# A helical minibinder against a Thermococcus HEAT repeat protein

A tyrosine flanked by leucines and acidic side chains marks this site on a HEAT repeat domain-containing protein from Thermococcus. A 64-residue minibinder lays its first helix across it.

Target sequence: MGLFSFGSKKNKVIKMISQGDLEEILISAMKDKKYVDAIIELLDEHKPGLRGDALLLLGELVSRHKDLMMEYIEDGLPVRVLLLVEDPDPYVKENAMQTFELMLRFFPWAEEMFRNEIVPLLMDILKNGDRNRKAFAMLMLKKLKVKEALPLIAELVNVEEAVILPFEGIKWVPLGEIAKEVIKELGGEMSD

Starting binder: MTKNELNAKYIILKDDFFKSWGALTELAEAIDAAGGDVPANPEYQKQYAELEDIKRQMDETAAQ

Predicted starting complex, target first:
Amino acid sequence: MGLFSFGSKKNKVIKMISQGDLEEILISAMKDKKYVDAIIELLDEHKPGLRGDALLLLGELVSRHKDLMMEYIEDGLPVRVLLLVEDPDPYVKENAMQTFELMLRFFPWAEEMFRNEIVPLLMDILKNGDRNRKAFAMLMLKKLKVKEALPLIAELVNVEEAVILPFEGIKWVPLGEIAKEVIKELGGEMSD
Amino acid sequence: MTKNELNAKYIILKDDFFKSWGALTELAEAIDAAGGDVPANPEYQKQYAELEDIKRQMDETAAQ
């Protein structure tokens, strides 16, 4: 038996997840930030179910308890979540995309604060990601008004493979159609 | 329902939504790989309707 962290809530949160007590975790986190710390620790867990559930819980905390989460956003949590969009597990990367979007939605100032970290990661996802991740990256790069992405986006305008991003209202749309709309909006916005 | 019961219902629906979204994406990719027509596929249409139903329930729960 190695070292045991006496003050950590990590094992308790894992147990609560296994019991389906997700709402109880959120209630506990409102009363004791050690639960937020424990959820964040789960982002590094070996089991993708734990990583994905941690992302789901973080998205809910951001949506419900903005004031609680502000310090974690300020400390760079959105960048850490964005790295998980490249996770090999589909459940993890789907949750990471939604949770990252929620963090920028509820904390719009984080766009500028972490721009130097976020933009290169989004450009990498746009270049190397699967169809859904490329679509996500284009939408985020448009939101951040990143004109240097236009050459990479232009390479996608004829891609007929379709994407599904339900929270973005994209429900089986060719990737190329998304690229065309992003070019139009990003170029038009800059004309203004 | 109490606010706590609504919140607990919502997060369960959200978890179901992400699982349904993953399954739908895998189905679409399998149909595509087999040379099929994804929007015309009856199983795709069924699972897509299920995803939309979960989303509707999430929105209704959040509005209460």

That tyrosine is the target's Tyr91. Every binding outcome here rests on an assessment of predicted structures, so both structures and outcomes are computed, not measured. Substitutions always refer to the binder, and each variant is built on the running best and compared with it.

## The first helix, from target Leu22 to Tyr91

The first variant combines I11R, D15E and E52W. Binder Ile11 rests against target Leu22, Glu23, Leu26 and Glu60; binder Asp15 hydrogen-bonds to target Tyr91 near Asp53; binder Glu52 has no steady partner. The predicted grip is far looser than before, and the start is retained. No reliable pose emerges, but charge among the target's leucines is a plausible liability.

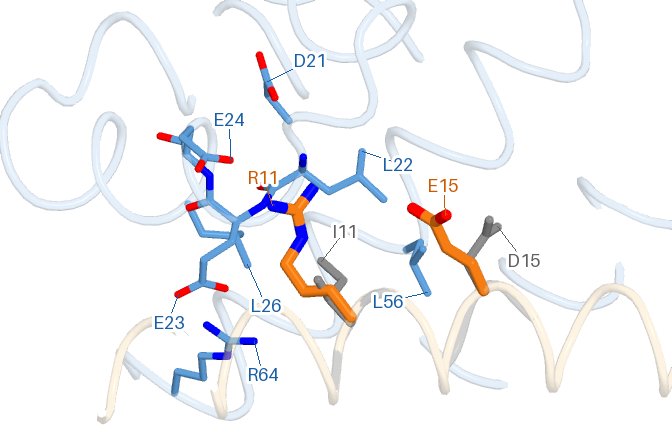
I11R and D15E are laid onto the earlier pose near target Leu22, Glu23 and Leu56, with old side chains gray, new ones orange and target residues blue. Each close-up shows one of several predicted models, with close polar atoms joined by dashes; the text goes by what most predictions agree on, which may be fewer bonds.

K14Y, F17L and L51P come next. Binder Lys14 forms a salt bridge with target Glu60, binder Phe17 touches target Pro166, and binder Leu51 makes no lasting contact. The set is predicted to reduce affinity sharply and is dropped. The binder cannot be placed with confidence; removing the salt bridge or distorting the second helix with proline could each be responsible.

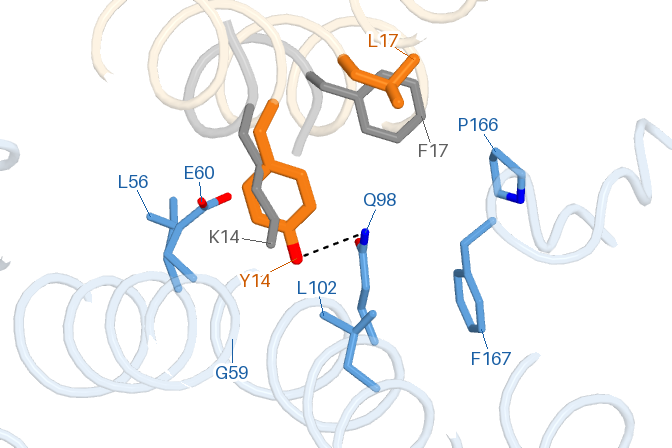
K14Y and F17L are shown with target Glu60, Gln98 and Pro166.

F18M is examined alone, replacing a ring that lies against target Leu56, Tyr91, Glu94, Asn95 and Gln98. Predicted binding is enhanced, and the substitution is kept. Methionine meets the same residues, while binder Lys14 gains a hydrogen bond to target Gln98. A flexible nonpolar chain may fit this partly polar hollow better than a rigid ring.

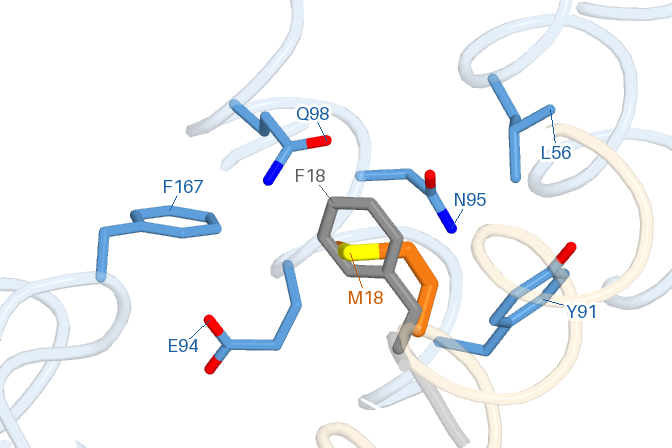
F18M is shown among target Leu56, Tyr91, Glu94, Asn95 and Gln98.

N4K and I12L replace residues that only graze target Glu23 and Gly20, respectively. The pair is expected to make a tighter binder, and both carry forward. Binder Lys4 now lies against target Ile27, and binder Leu12 against target Leu22. Added nonpolar contact probably helps, though neither substitution can be credited alone.

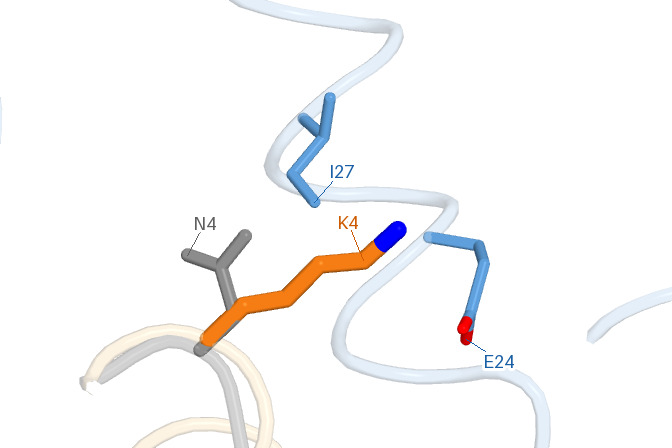
N4K is shown beside target Glu24 and Ile27.

K4W, M18N and D32E span the helix. Binder Lys4 touches target Ile27, binder Met18 fills the hollow, and binder Asp32 pairs with target Arg131. The modelled grip is looser, so the running best stands. The outer substitutions preserve their contacts, whereas binder Asn18 hydrogen-bonds to target Asn95 and Gln98 but no longer reaches Leu56 or Glu94. Those bonds may not repay the lost packing and the cost of stripping water from an amide.

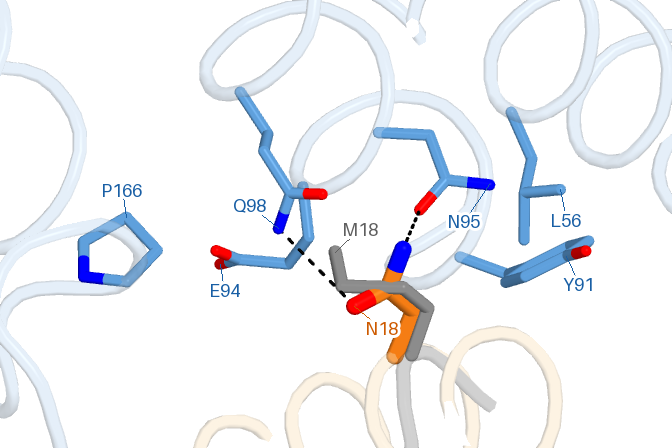
M18N is shown with target Tyr91, Asn95 and Gln98.

A8N enlarges an alanine resting on target Glu23. The change is computed to be affinity-neutral and is not kept. Asparagine hydrogen-bonds to the target backbone at Gly20, Leu22 and Glu23, but binder Ile11 loses touch with target Leu56 and Glu60. Gains and losses may cancel.

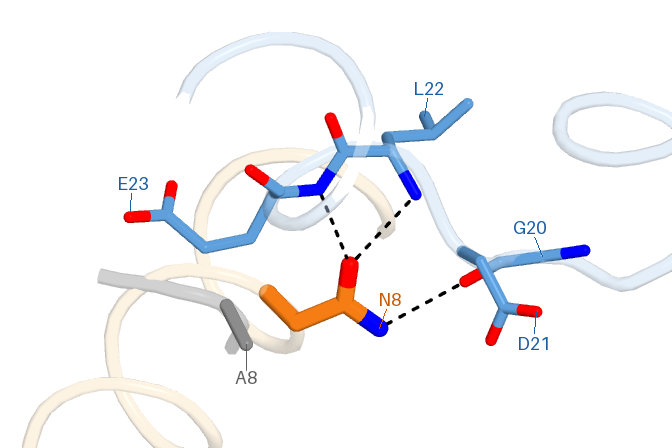
A8N is shown beside target Gly20, Leu22 and Glu23.

## Around target Asp53 and Leu56

D15R replaces an aspartate that touches target Leu22, hydrogen-bonds to Tyr91 and lies near Asp53. Modelled binding is enhanced, and this variant becomes the running best. Binder Arg15 forms a salt bridge with target Asp53 and lies along Leu22 and Leu56. Turning repulsion into attraction apparently outweighs the lost hydrogen bond.

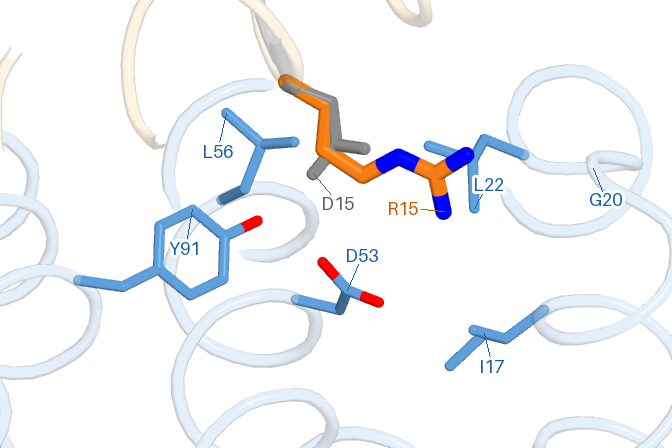
D15R is shown with target Leu22, Asp53, Leu56 and Tyr91.

R15F and M18Y put rings in place of the arginine paired with target Asp53 and the methionine beside target Tyr91. They are predicted to make a looser binder and are set aside. Binder Phe15 touches nearby target leucines but offers Asp53 no countercharge. Binder Tyr18 hydrogen-bonds to target Gln98 while leaving Tyr91, Glu94 and Asn95. Either loss could explain the decline.

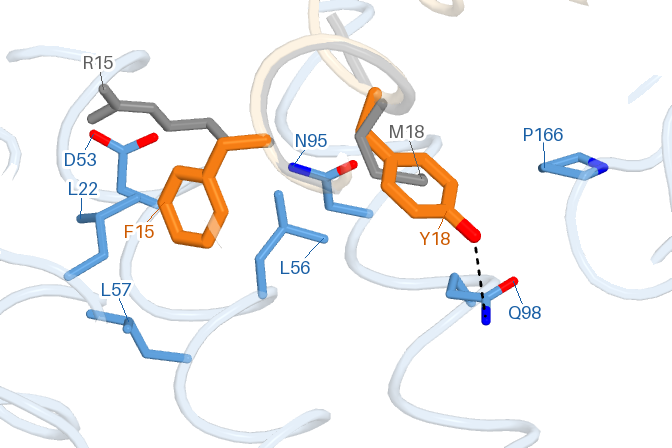
R15F and M18Y are shown with target Asp53, Leu56, Leu57 and Gln98.

## The flanks near target Asn132, Trp172 and Glu23

T25N alters a threonine that skims target Glu94, Asn132 and Ile164. The predicted grip is no tighter or looser, and threonine stays. Asparagine hydrogen-bonds to target Glu94 and Asn132, while some packing against target Ile170 and Trp172 is lost elsewhere. The new bonds may merely replace bonds to water.

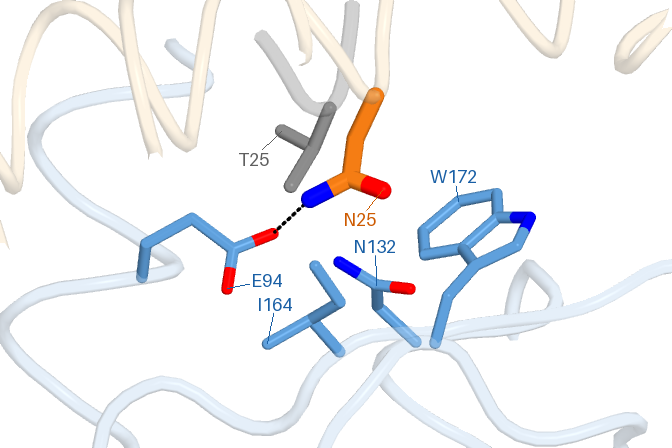
T25N is shown with target Glu94, Asn132 and Ile164.

N7D, Y44W and Y48K involve both helices. Binder Asn7 touches target Glu23 and Arg64, while binder Tyr44 and Tyr48 hydrogen-bond to target Trp172 and the Ile170 backbone, respectively. The combination is affinity-neutral in prediction and is not adopted. Each new residue keeps its neighbours, although the hydrogen bonds vanish and binder Asp7 faces a like charge in target Glu23. New packing elsewhere may compensate.

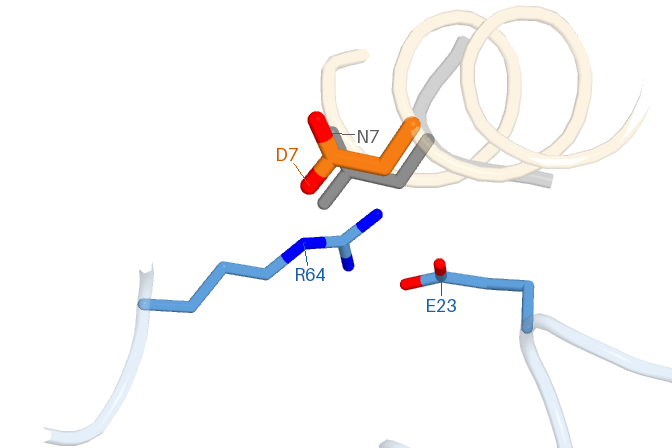
N7D is shown with target Glu23 and Arg64.

## The leucine patch and the Tyr91 hollow

Here R15V and M18K are examined, replacing the binder's partner for target Asp53 and its methionine in the hollow. Computed binding is diminished, and neither is kept. Binder Val15 reaches only target Leu56, while binder Lys18 retains most of methionine's contacts and hydrogen-bonds to target Gln98. The missing salt bridge is a likely cost, though partly burying lysine could also hurt.

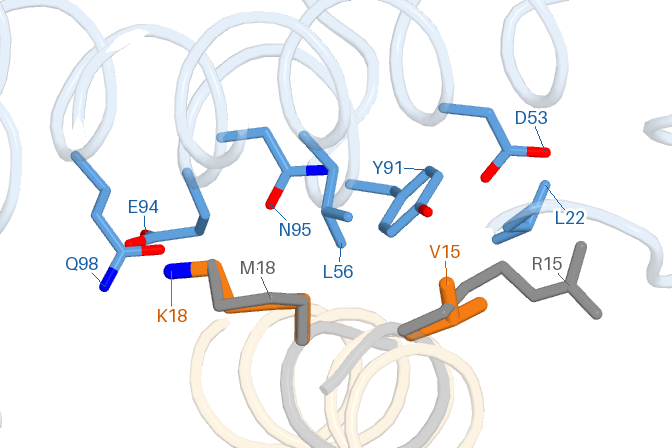
M18K and R15V are shown with target Asp53, Leu56, Tyr91 and Gln98.

I11W and M18L change the isoleucine against target Leu22 and Leu26 and the methionine against target Tyr91, Glu94, Asn95 and Gln98. The expected result is a far looser binder, which is discarded. Binder Trp11 adds a hydrogen bond to target Glu23, but binder Lys4, Asn7 and Ala8 all lose contacts, and binder Leu18 retains only target Tyr91. The bulky indole may lever the helix away, and branched leucine may lack methionine's reach.

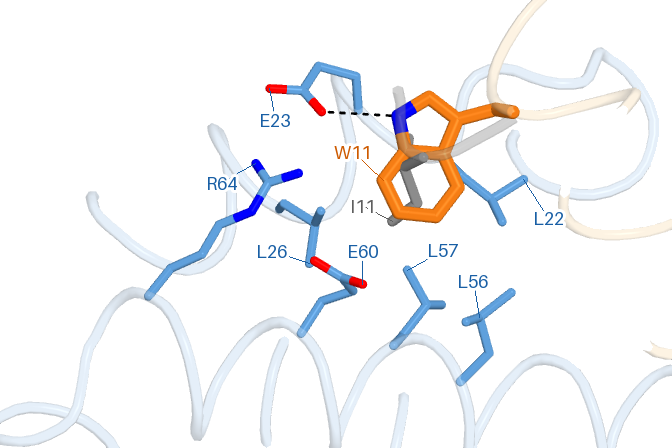
I11W is shown among target Leu22, Glu23, Leu26, Leu56 and Glu60.

K19V shortens a side chain that leans on target Tyr91. The computed grip is about the same, and lysine remains. Valine touches the same ring, suggesting that this contact does not need a charge.

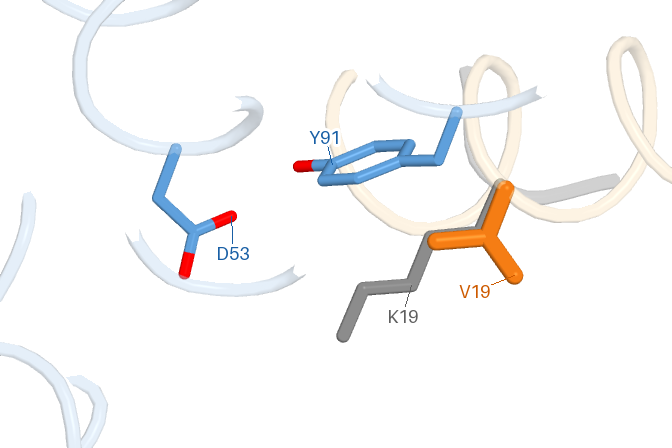
K19V is shown near target Asp53 and Tyr91.

## The acidic patches and the Ile170 loop

A8R and F17M replace residues touching target Glu23 and Ile170, respectively. Together they are predicted to be affinity-neutral and are not carried forward. Binder Arg8 forms salt bridges with target Asp21 and Glu24, while binder Met17 leaves target Ile170 and only brushes Gln98. The bridges may be worth little in water, or the lost packing may offset them.

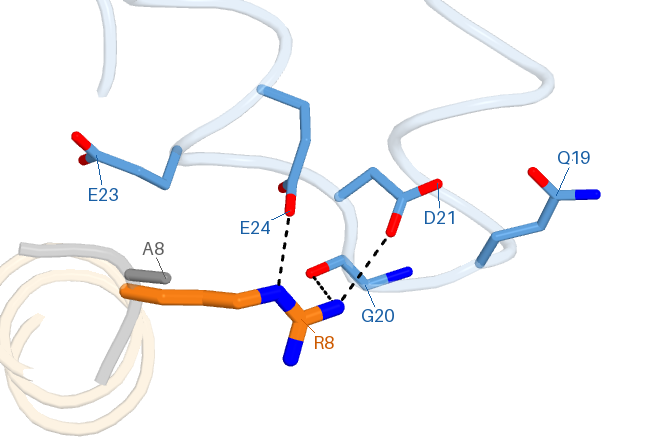
A8R is shown with target Gly20, Asp21, Glu23 and Glu24.

W21L, E29M and Y44W are examined together. Binder Trp21 hydrogen-bonds to target Glu94 and touches Ile164 and Ile170; binder Glu29 lies near target Asp130; binder Tyr44 hydrogen-bonds to target Trp172. Predicted binding is enhanced, and all three are kept. Binder Leu21 still meets target Glu94 and Ile164, binder Met29 rests on target Asp130, and binder Trp44 lies against target Trp172. Relief of repulsion at position 29 is a plausible contributor, but no variant isolates it.

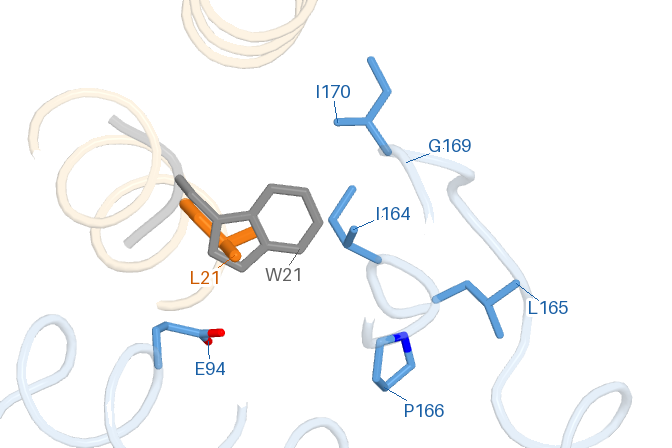
W21L is shown with target Glu94, Ile164 and Ile170.

F17Y adds a hydroxyl to the ring touching target Ile170. The binder is expected to be neither tighter nor looser, so phenylalanine stays. Tyrosine keeps that contact, and its hydroxyl appears to find no partner.

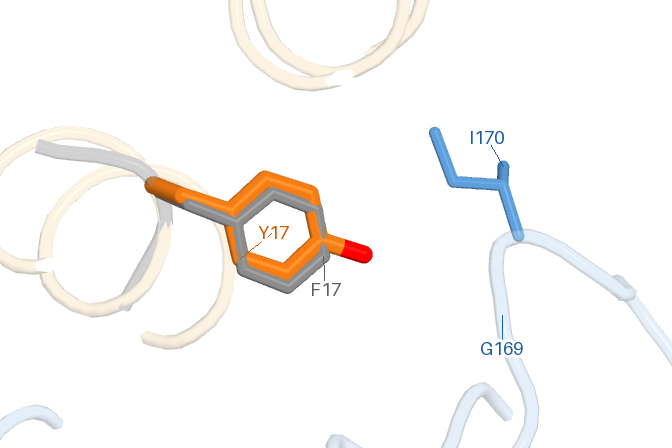
F17Y is shown beside target Gly169 and Ile170.

R15K exchanges the arginine that pairs with target Asp53 and touches Leu22, Leu56 and Tyr91. The modelled grip is essentially unchanged, and arginine is retained. Lysine gives up target Leu22 and Tyr91 but preserves the salt bridge, suggesting that charge matters more here than exact shape.

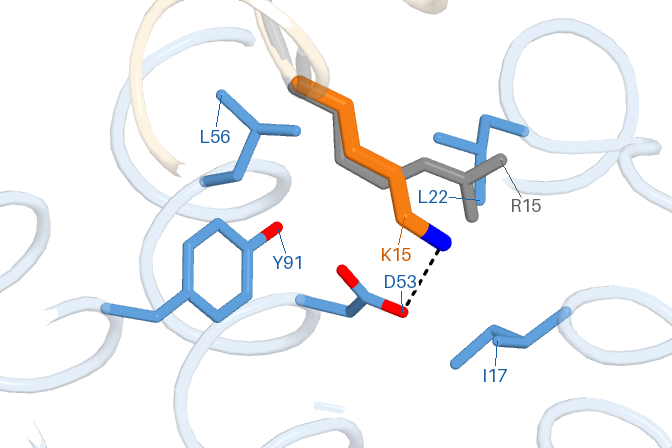
R15K is shown with target Leu22, Asp53, Leu56 and Tyr91.

## The whole interface

The best design carries N4K, I12L, D15R, F18M, W21L, E29M and Y44W. Its interface is confidently modelled, and its predicted binding is far better than the start's.

Final binder: MTKKELNAKYILLKRDFMKSLGALTELAMAIDAAGGDVPANPEWQKQYAELEDIKRQMDETAAQ

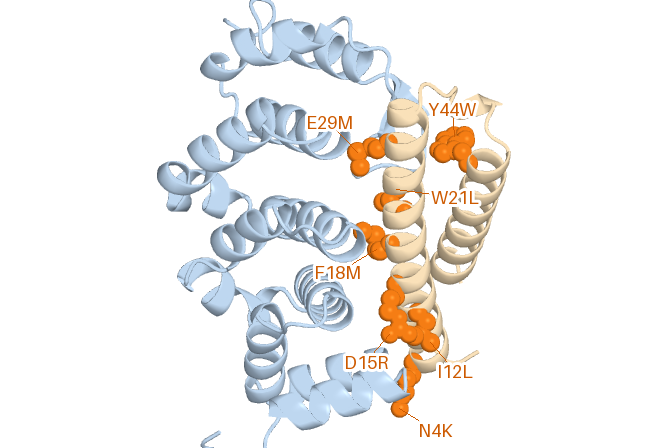
The final complex shows the target in pale blue and the binder in pale orange, with side chains that differ from the start as orange spheres.

The predictions most clearly favor a long, positive side chain at binder position 15, opposite target Asp53, and methionine at position 18, beside target Tyr91. Combined substitutions suggest medium-sized aliphatic residues at binder positions 11 and 12 for the target's leucines, lysine at 14 for target Glu60, and an uncharged residue at 29 near target Asp130. In the favored design, binder Lys4 reaches target Ile27 and binder Asp32 pairs with target Arg131, while binder Leu21 and the second helix cover target Ile164, Ile170 and Trp172.

The predictions argue against an acid at binder position 15 and, less directly, against neutral residues there, bulk or charge at 11, polar or branched residues at 18, and proline within the second helix. Extra polar contacts at positions 8 and 25 bring no evident predicted gain.